# Swapping side chains on a minibinder for a LIM domain

The target is a LIM zinc-binding domain-containing protein from the tapeworm Schistocephalus solidus, and the sequence used may be just one domain of it.

Target: MQTSIAMPDVCAKCGKPFTSGSILSALDKKWHPNCFNCVNCGSSLASQPFHVKDDVPYCPPCWTEKFQPKCSKCGKPIAPDEQYMTYKEKAYHKECFICHRCQGCLAGKQFCIKEGNFYCPECV

Starting binder, 81 residues: PRELTIRRVGDEREYTVLIQFSPRRYEIHILRLRPLPGGRVRAVEEFIFRLGDSVERVTIEDVVPREEARRMLRRLLRLAQ

Here is the predicted structure of the unmutated complex.
Amino acid sequence: MQTSIAMPDVCAKCGKPFTSGSILSALDKKWHPNCFNCVNCGSSLASQPFHVKDDVPYCPPCWTEKFQPKCSKCGKPIAPDEQYMTYKEKAYHKECFICHRCQGCLAGKQFCIKEGNFYCPECV
Amino acid sequence: PRELTIRRVGDEREYTVLIQFSPRRYEIHILRLRPLPGGRVRAVEEFIFRLGDSVERVTIEDVVPREEARRMLRRLLRLAQ
């Protein structure tokens, strides 16, 4: 005997049916608004910006800490909407990509490397 | 910047607020209201969020009293200010 697989009209988190009240649709699933929360910290994501990885939602702070690259100069995460510099697979905030001698910005400019530090060509 | 758009499709009114924070960060808030018999309103909220490389959509639907639909609309219109 073959039965059709029907997706029950139930909340993707708690598994309970929907009664009267709001129904949230996100990630190709339905949720109670109180069940649509960051998987890492539990904060509410109803009506709030969020990120998705492996079909689960994260609030922006948890996403930044967990998945964004960290700056190789200052060690702090790079924000998801922030432009950043990459050199030899390391990430840098634009304000951290500076000459070691004069502290001038090197983003988009020629630069030299000496003993693991970046320099303007004039400062090396 | 913020932009309000109001559109009528049959007996449904649609209010859209676009909030652009940067080229890679925006929010689109949409409220669709359709009157129903008995002083009720079918209310559909839609949210589209861009955060860098992520774009995500949420839809919340309900049937609410007319007064709650008015509160929802006032809340959305304040976003346009």

The site combines a target strand, Ile23 to Ala26, with the stretch from Ala46 to Val52, which is mostly loop. The binder's fifth strand lies along that target strand, with backbone hydrogen bonds from binder Thr59 to target Ser25 and binder Glu61 to target Ile23. Its fourth strand covers target Ser47 to His51.

All structures and binding changes here are computed by a model, and none is measured. Every swap is made in the binder, and each trial is compared with the working design, the best so far. Swaps are carried forward only where stated.

## Trial 1: Phe49Ile and Asp62Trp

What happens with a smaller side chain in strand four and a bulkier one in strand five?

Result: The variant is a far poorer predicted binder. Originally, Phe49 rests against target Gln48 and Pro49, while Asp62 touches target Gly21 and hydrogen-bonds to target Ser22. The variant cannot be placed reliably, so the responsible swap is unclear.

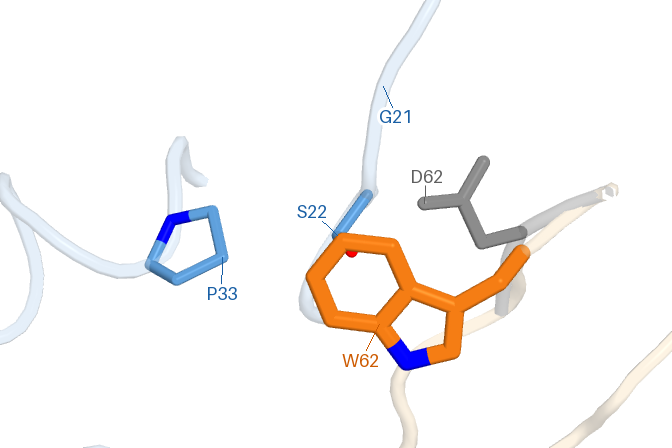
Asp62Trp, laid onto the earlier design's pose, near target Gly21, Ser22 and Pro33, with the old side chain gray, the new one orange and target residues blue. Dashes in these pictures mark polar contacts in a single prediction; a bond that most other predictions lack is treated as absent in the text.

## Trial 2: Glu61Asp

How does a shorter acid fare in strand five?

Result: It is expected to make a weaker binder. The backbone hydrogen bond to target Ile23 survives, so the contacts offer no explanation.

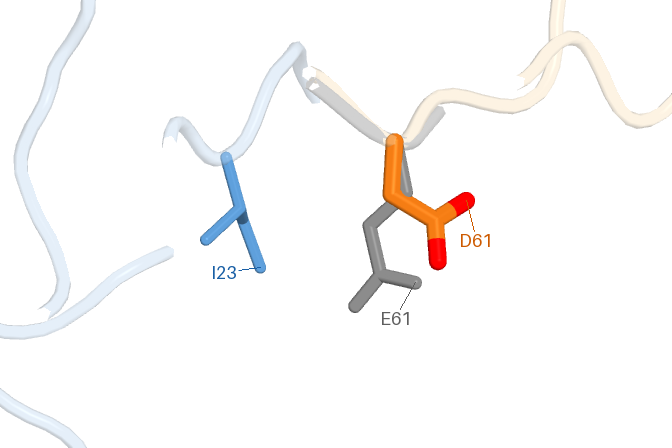
Glu61Asp beside target Ile23.

## Trial 3: Asp62Thr

What does a hydroxyl do in place of this carboxylate?

Result: The design is a poorer predicted binder. Threonine still hydrogen-bonds to target Ser22, but loses the bond to its backbone and the contact with target Gly21. Although binder Phe49 gains target Phe50, aspartate's fuller grip on this loop seems to matter more.

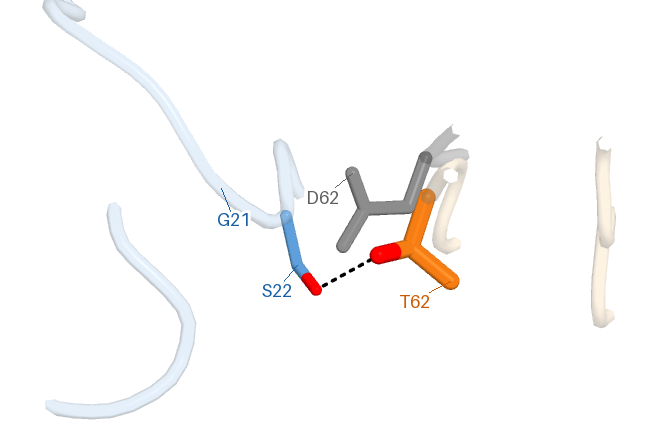
Asp62Thr with target Gly21 and Ser22.

## Trial 4: Ser54Phe and Ile60Phe

What follows from adding two aromatic rings to strand five?

Result: A much weaker binder is expected. Ser54 only grazes target His51, and Ile60 sits against target Leu24. With the rings, no dependable binding arrangement emerges. Crowding is possible, but neither swap is tested alone.

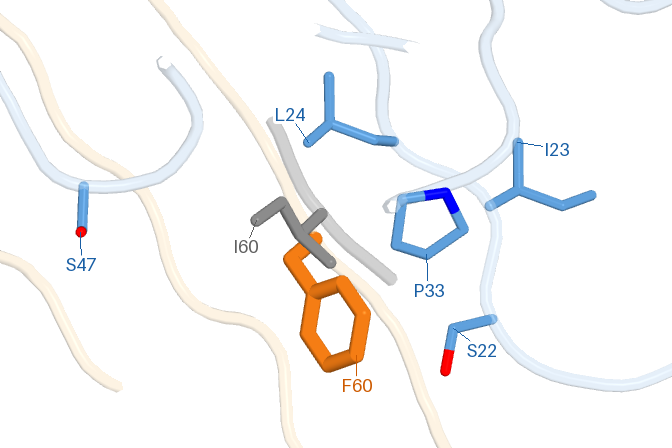
Ile60Phe near target Ser22, Leu24, Pro33 and Ser47.

## Trial 5: Glu61Leu

How does a nonpolar side chain compare with this glutamate?

Result: Leucine gives a poorer predicted binder. The backbone bond to target Ile23 holds and binder Glu27 gains target Pro49, but neighbouring Asp62 loses its bond to the backbone of target Ser22. That indirect loss may contribute.

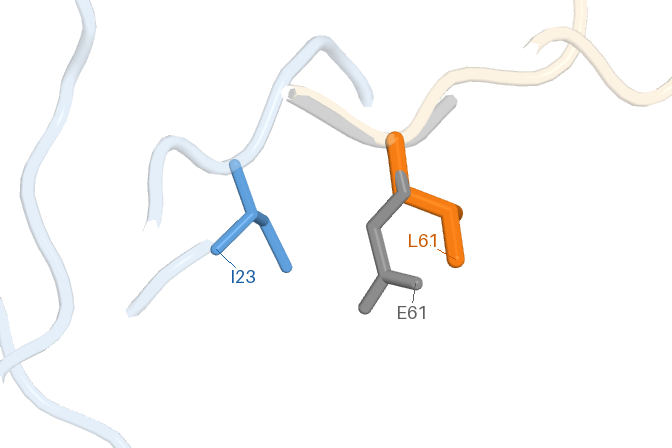
Glu61Leu beside target Ile23.

## Trial 6: Arg25Gly and Glu61Asp

What if the shorter acid comes with a glycine in strand three?

Result: This pair is expected to be a weaker binder. Glycine gives up arginine's faint contact with target Asp81, while position 61 keeps its backbone bond. Binder Phe47 gains target Gln48 and Pro49, and binder Phe49 trades Gln48 for target Phe50. Glu61Asp is unfavorable alone, leaving glycine's share uncertain.

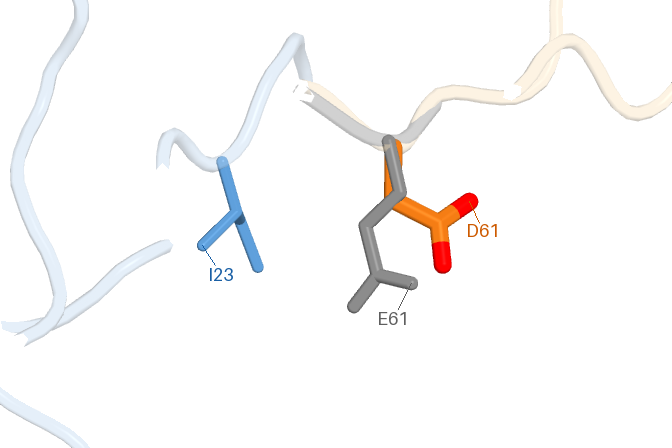
Glu61Asp next to target Ile23.

## Trial 7: Glu56Tyr and Ile60Tyr

How do two tyrosines fare in strand five?

Result: They make a poorer predicted binder. Tyr56 keeps glutamate's contacts with target Phe50 and Val52 and adds target Leu27. Tyr60 leaves target Leu24 for Pro33 and a hydrogen bond to Ser22, while binder Asp62 loses its bond to that serine's backbone. The new contacts may not repay those displaced.

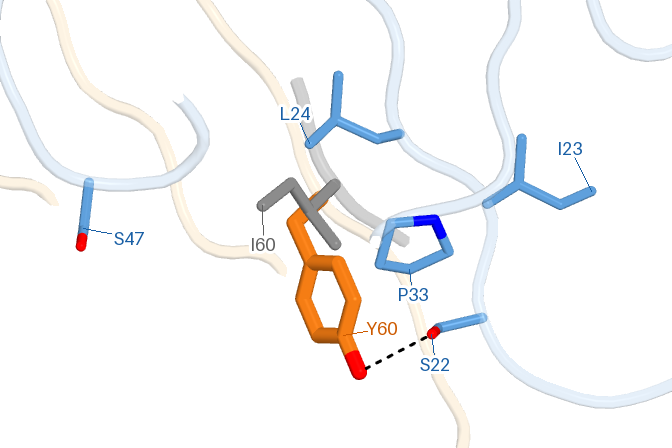
Ile60Tyr among target Ser22, Leu24, Pro33 and Ser47.

## Trial 8: Ser22Gly and Phe49Tyr

What comes of removing a hydroxyl in strand two and adding one in strand four?

Result: The variant is about as good a predicted binder as the working design, which stays. Tyr49 keeps target Gln48 and Pro49, reaches Phe50 and hydrogen-bonds to the Gln48 backbone. Binder Phe47 loses target Ser47, and glycine drops a marginal contact with target Asp81. Gains and losses may cancel.

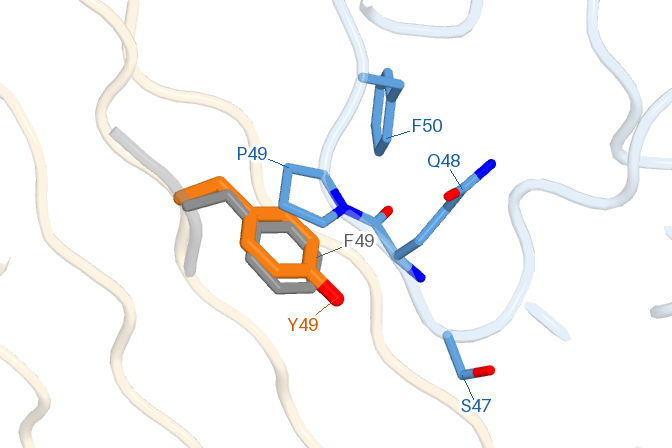
Phe49Tyr against target Ser47 to Phe50.

## Trial 9: Glu27Trp

What does a large ring do in strand three?

Result: The variant is expected to be a weaker binder. Glutamate merely brushes target Pro49, whereas tryptophan lies against it. Rings often pair well with proline, so this contact does not account for the decline.

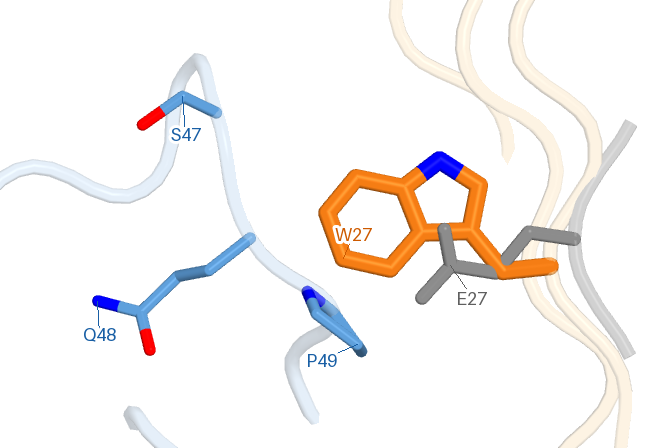
Glu27Trp near target Ser47, Gln48 and Pro49.

## Trial 10: Phe49Arg and Asp62Leu

What if a ring becomes a charge and an acid becomes nonpolar?

Result: The outcome is a far poorer predicted binder. The model finds no convincing placement. Arginine lacks the phenyl ring that covers target Pro49, and leucine's side chain cannot hydrogen-bond to target Ser22. Either loss could be responsible.

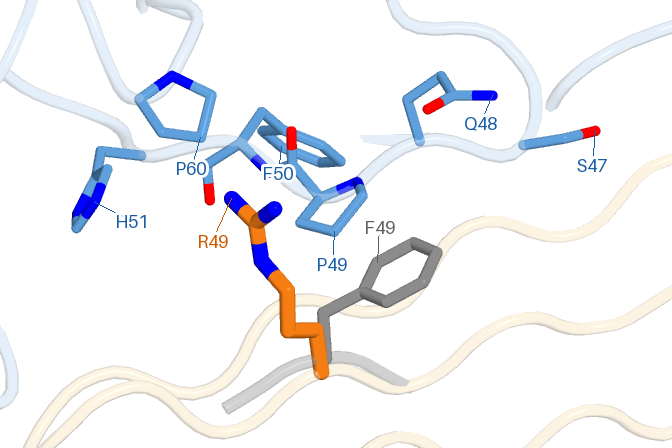
Phe49Arg, laid onto the earlier design's pose, near target Gln48, Pro49, Phe50 and His51.

## Trial 11: Glu56Asp

What is the effect of shortening this strand-five acid?

Result: A weaker binder is expected. Aspartate still touches target Phe50 but no longer reaches Val52, though binder Phe49 gains Phe50. The charge is unchanged, which suggests that length matters here.

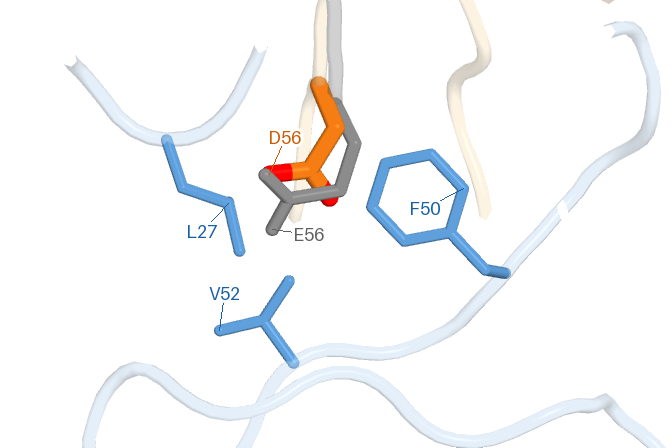
Glu56Asp with target Leu27, Phe50 and Val52.

## Trial 12: Arg25Lys and Ile60Leu

How do conservative swaps in strands three and five fare?

Result: Together they give a poorer predicted binder. Lysine meets target Asp81 more fully than arginine does, and leucine keeps target Leu24 while adding Pro33. These gains leave the result unexplained, although isoleucine generally suits strands better than leucine.

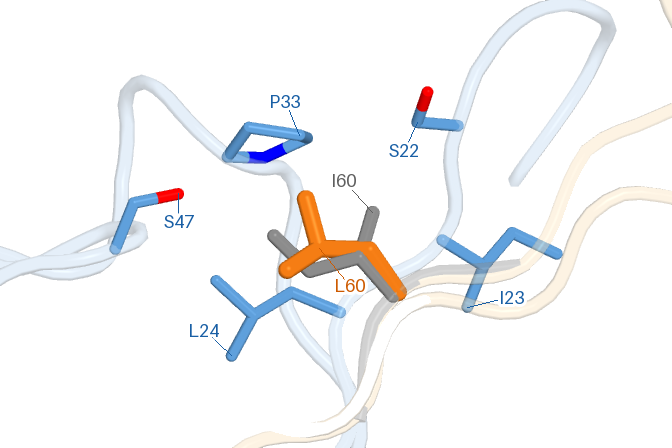
Ile60Leu near target Ser22, Leu24 and Pro33.

## Trial 13: Phe49Trp and Gly52Lys

What happens with a larger ring in strand four and a lysine in the following loop?

Result: This variant is expected to be a weaker binder. Tryptophan extends the ring's coverage to target Ser47 and Phe50. Lysine hydrogen-bonds to the backbone of target Pro80, which glycine hardly reaches. The loop may need glycine's flexibility, but the contacts show no cause.

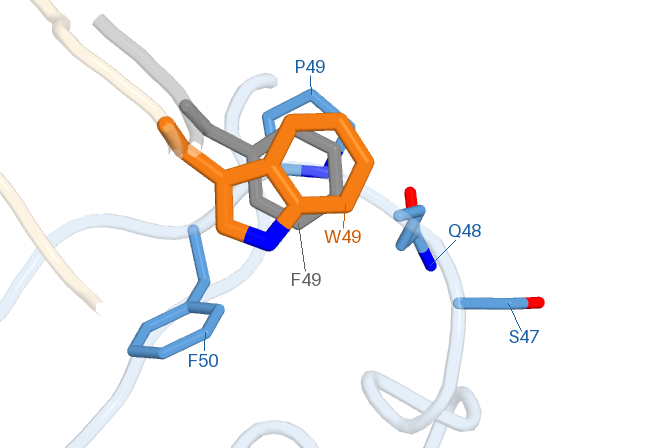
Phe49Trp against target Ser47 to Phe50.

## Trial 14: Glu3Arg and His29Arg

What do arginines do in strands one and three?

Result: The variant is a better predicted binder and becomes the working design. Position 3 makes no lasting target contact before or after. Neither does His29, but the longer Arg29 hydrogen-bonds to the backbone of target Ser47. That bond is a plausible cause, though the swaps are not separated.

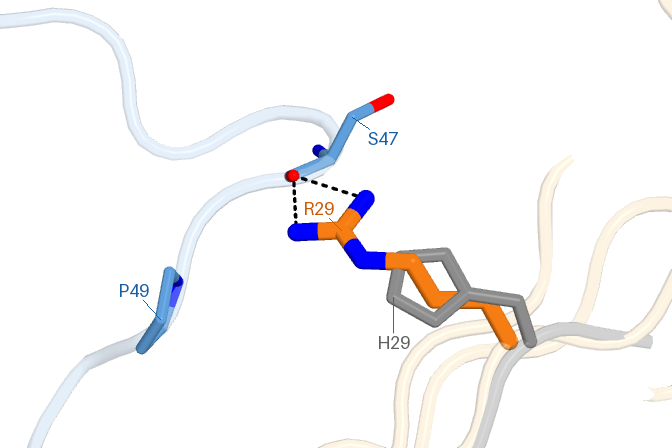
His29Arg near target Ser47 and Pro49.

## Trial 15: Val58Met

How does a longer nonpolar side chain fare in strand five?

Result: Methionine is expected to make a stronger binder, and it joins the working design. Valine touches target Leu24 and Phe50. Methionine keeps both and also reaches target Phe36, Ala46 and Ser47. Its flexible chain probably fills a largely hydrophobic hollow that valine leaves partly empty.

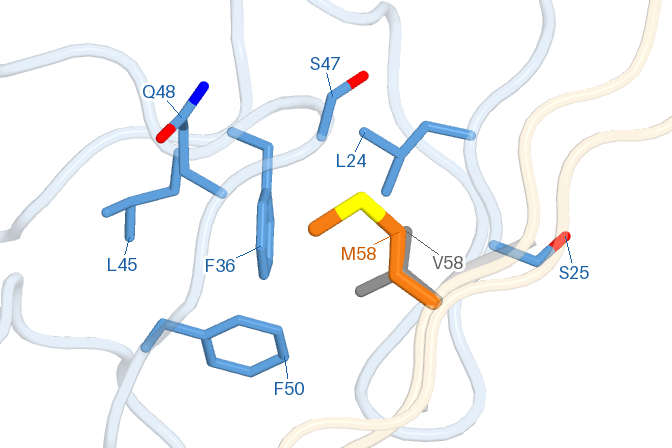
Val58Met among target Leu24, Phe36, Ser47 and Phe50.

## Trial 16: Pro37Glu and Glu56Gln

What if strand three gains an acid and strand five loses one?

Result: This is a better predicted binder, and both swaps are carried forward. Position 37 has no stable target contact in either form, and Gln56 touches target Phe50 and Val52 just as glutamate does. A neutral amide may suit those nonpolar neighbours, but the contacts cannot assign the credit.

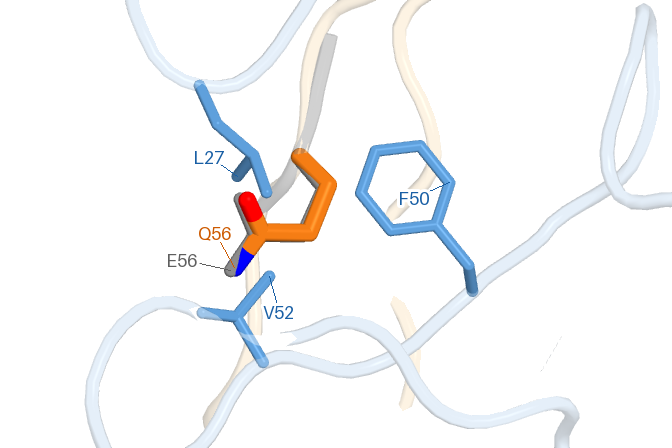
Glu56Gln with target Leu27, Phe50 and Val52.

## Trial 17: Arg29Glu and Met58Val

What happens when position 29 reverses charge and position 58 returns to valine?

Result: The design is expected to be a much weaker binder. Glu29 loses the bond to the target Ser47 backbone, and Val58 withdraws from target Phe36 and Ala46. Binder Leu51 also loses target Phe50, and a hydrogen bond that binder Ser22 now makes to target Asp81 breaks. This fits trials 14 and 15 without isolating either swap.

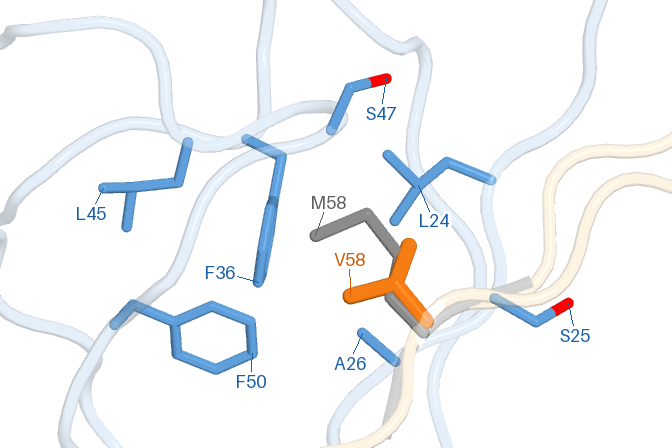
Met58Val among target Leu24, Phe36, Ser47 and Phe50.

## Trial 18: Phe49Leu and Glu61Arg

How does leucine in strand four combine with a charge reversal in strand five?

Result: The combination is a poorer predicted binder. Arg61 keeps the backbone bond to target Ile23. Leu49 retains target Gln48 and Pro49 but loses Phe50, which the ring reaches in the working design. Binder Leu51 shifts from Phe50 to target Pro60 and Asp81, and binder Gln56 loses target Val52. Thinner cover over this patch may contribute.

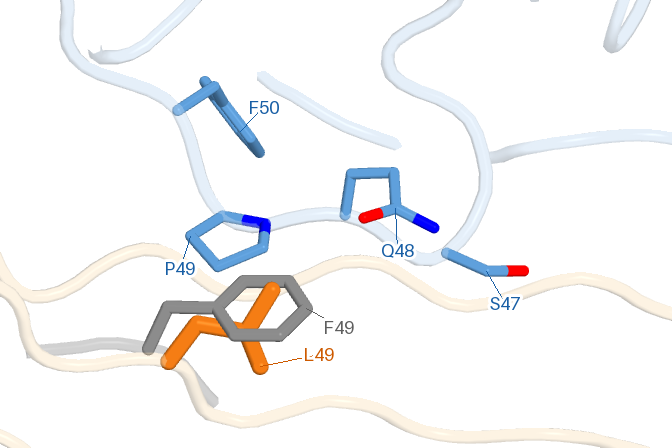
Phe49Leu against target Ser47 to Phe50.

## Trial 19: Ile60Tyr and Glu61Ser

What do neighbouring hydroxyl-bearing side chains do in strand five?

Result: They yield a far poorer predicted binder. Tyr60 keeps target Leu24, adds Pro33 and Ala46, and hydrogen-bonds to Ser47. Ser61 preserves the backbone bond to target Ile23. Nothing in these contacts explains so large a drop.

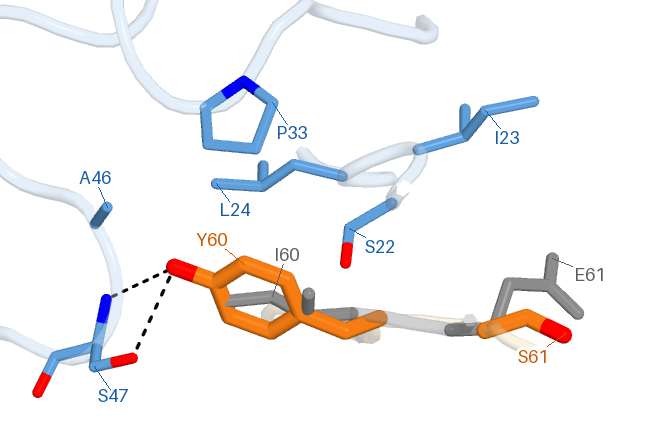
Ile60Tyr and Glu61Ser near target Ile23, Leu24, Pro33, Ala46 and Ser47.

## The final design

The best design comes from trial 16 and is a far better predicted binder than the start, with a confidently modelled interface. It carries Glu3Arg, His29Arg, Pro37Glu, Glu56Gln and Val58Met.

Final sequence: PRRLTIRRVGDEREYTVLIQFSPRRYEIRILRLRPLEGGRVRAVEEFIFRLGDSVQRMTIEDVVPREEARRMLRRLLRLAQ

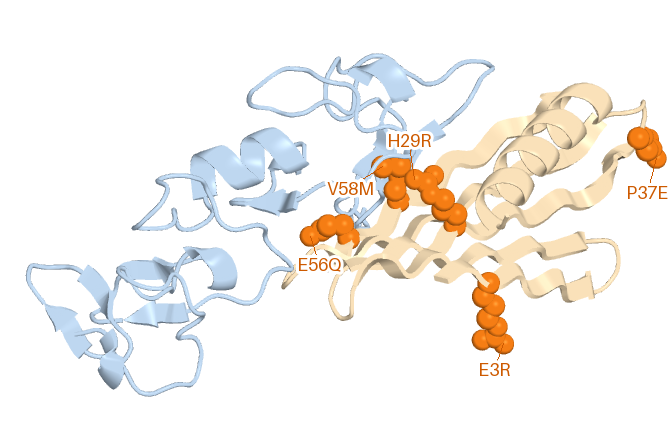
The final complex, with the target pale blue, the binder pale orange and side chains that differ from the start as orange spheres.

## What this target wants

The predictions favor a binder strand paired with target Ile23 and Ser25 through binder positions 61 and 59, beside nonpolar cover for target Leu24, Phe36 and Phe50. The clearest gain is a long, flexible, hydrophobic methionine at binder position 58.

Around it, they favor binder Phe49 and Leu51 over target Pro49 and Phe50, with tyrosine apparently tolerated at 49. Position 56 seems to need enough length to reach target Val52, as glutamine has. Polar side chains suit the edges: binder Asp62 bonds to target Ser22, and binder Arg29 to the Ser47 backbone. The benefits of Arg29 and Gln56 are seen only alongside other swaps.

The predictions argue against shortening position 56, putting tryptophan at 27, or replacing Asp62 or Glu61. Every variant replacing Ile60 also fares worse, though each carries a second swap. Added contacts alone are a poor guide, since several variants with larger rings touch more of the target and are still expected to be weaker binders.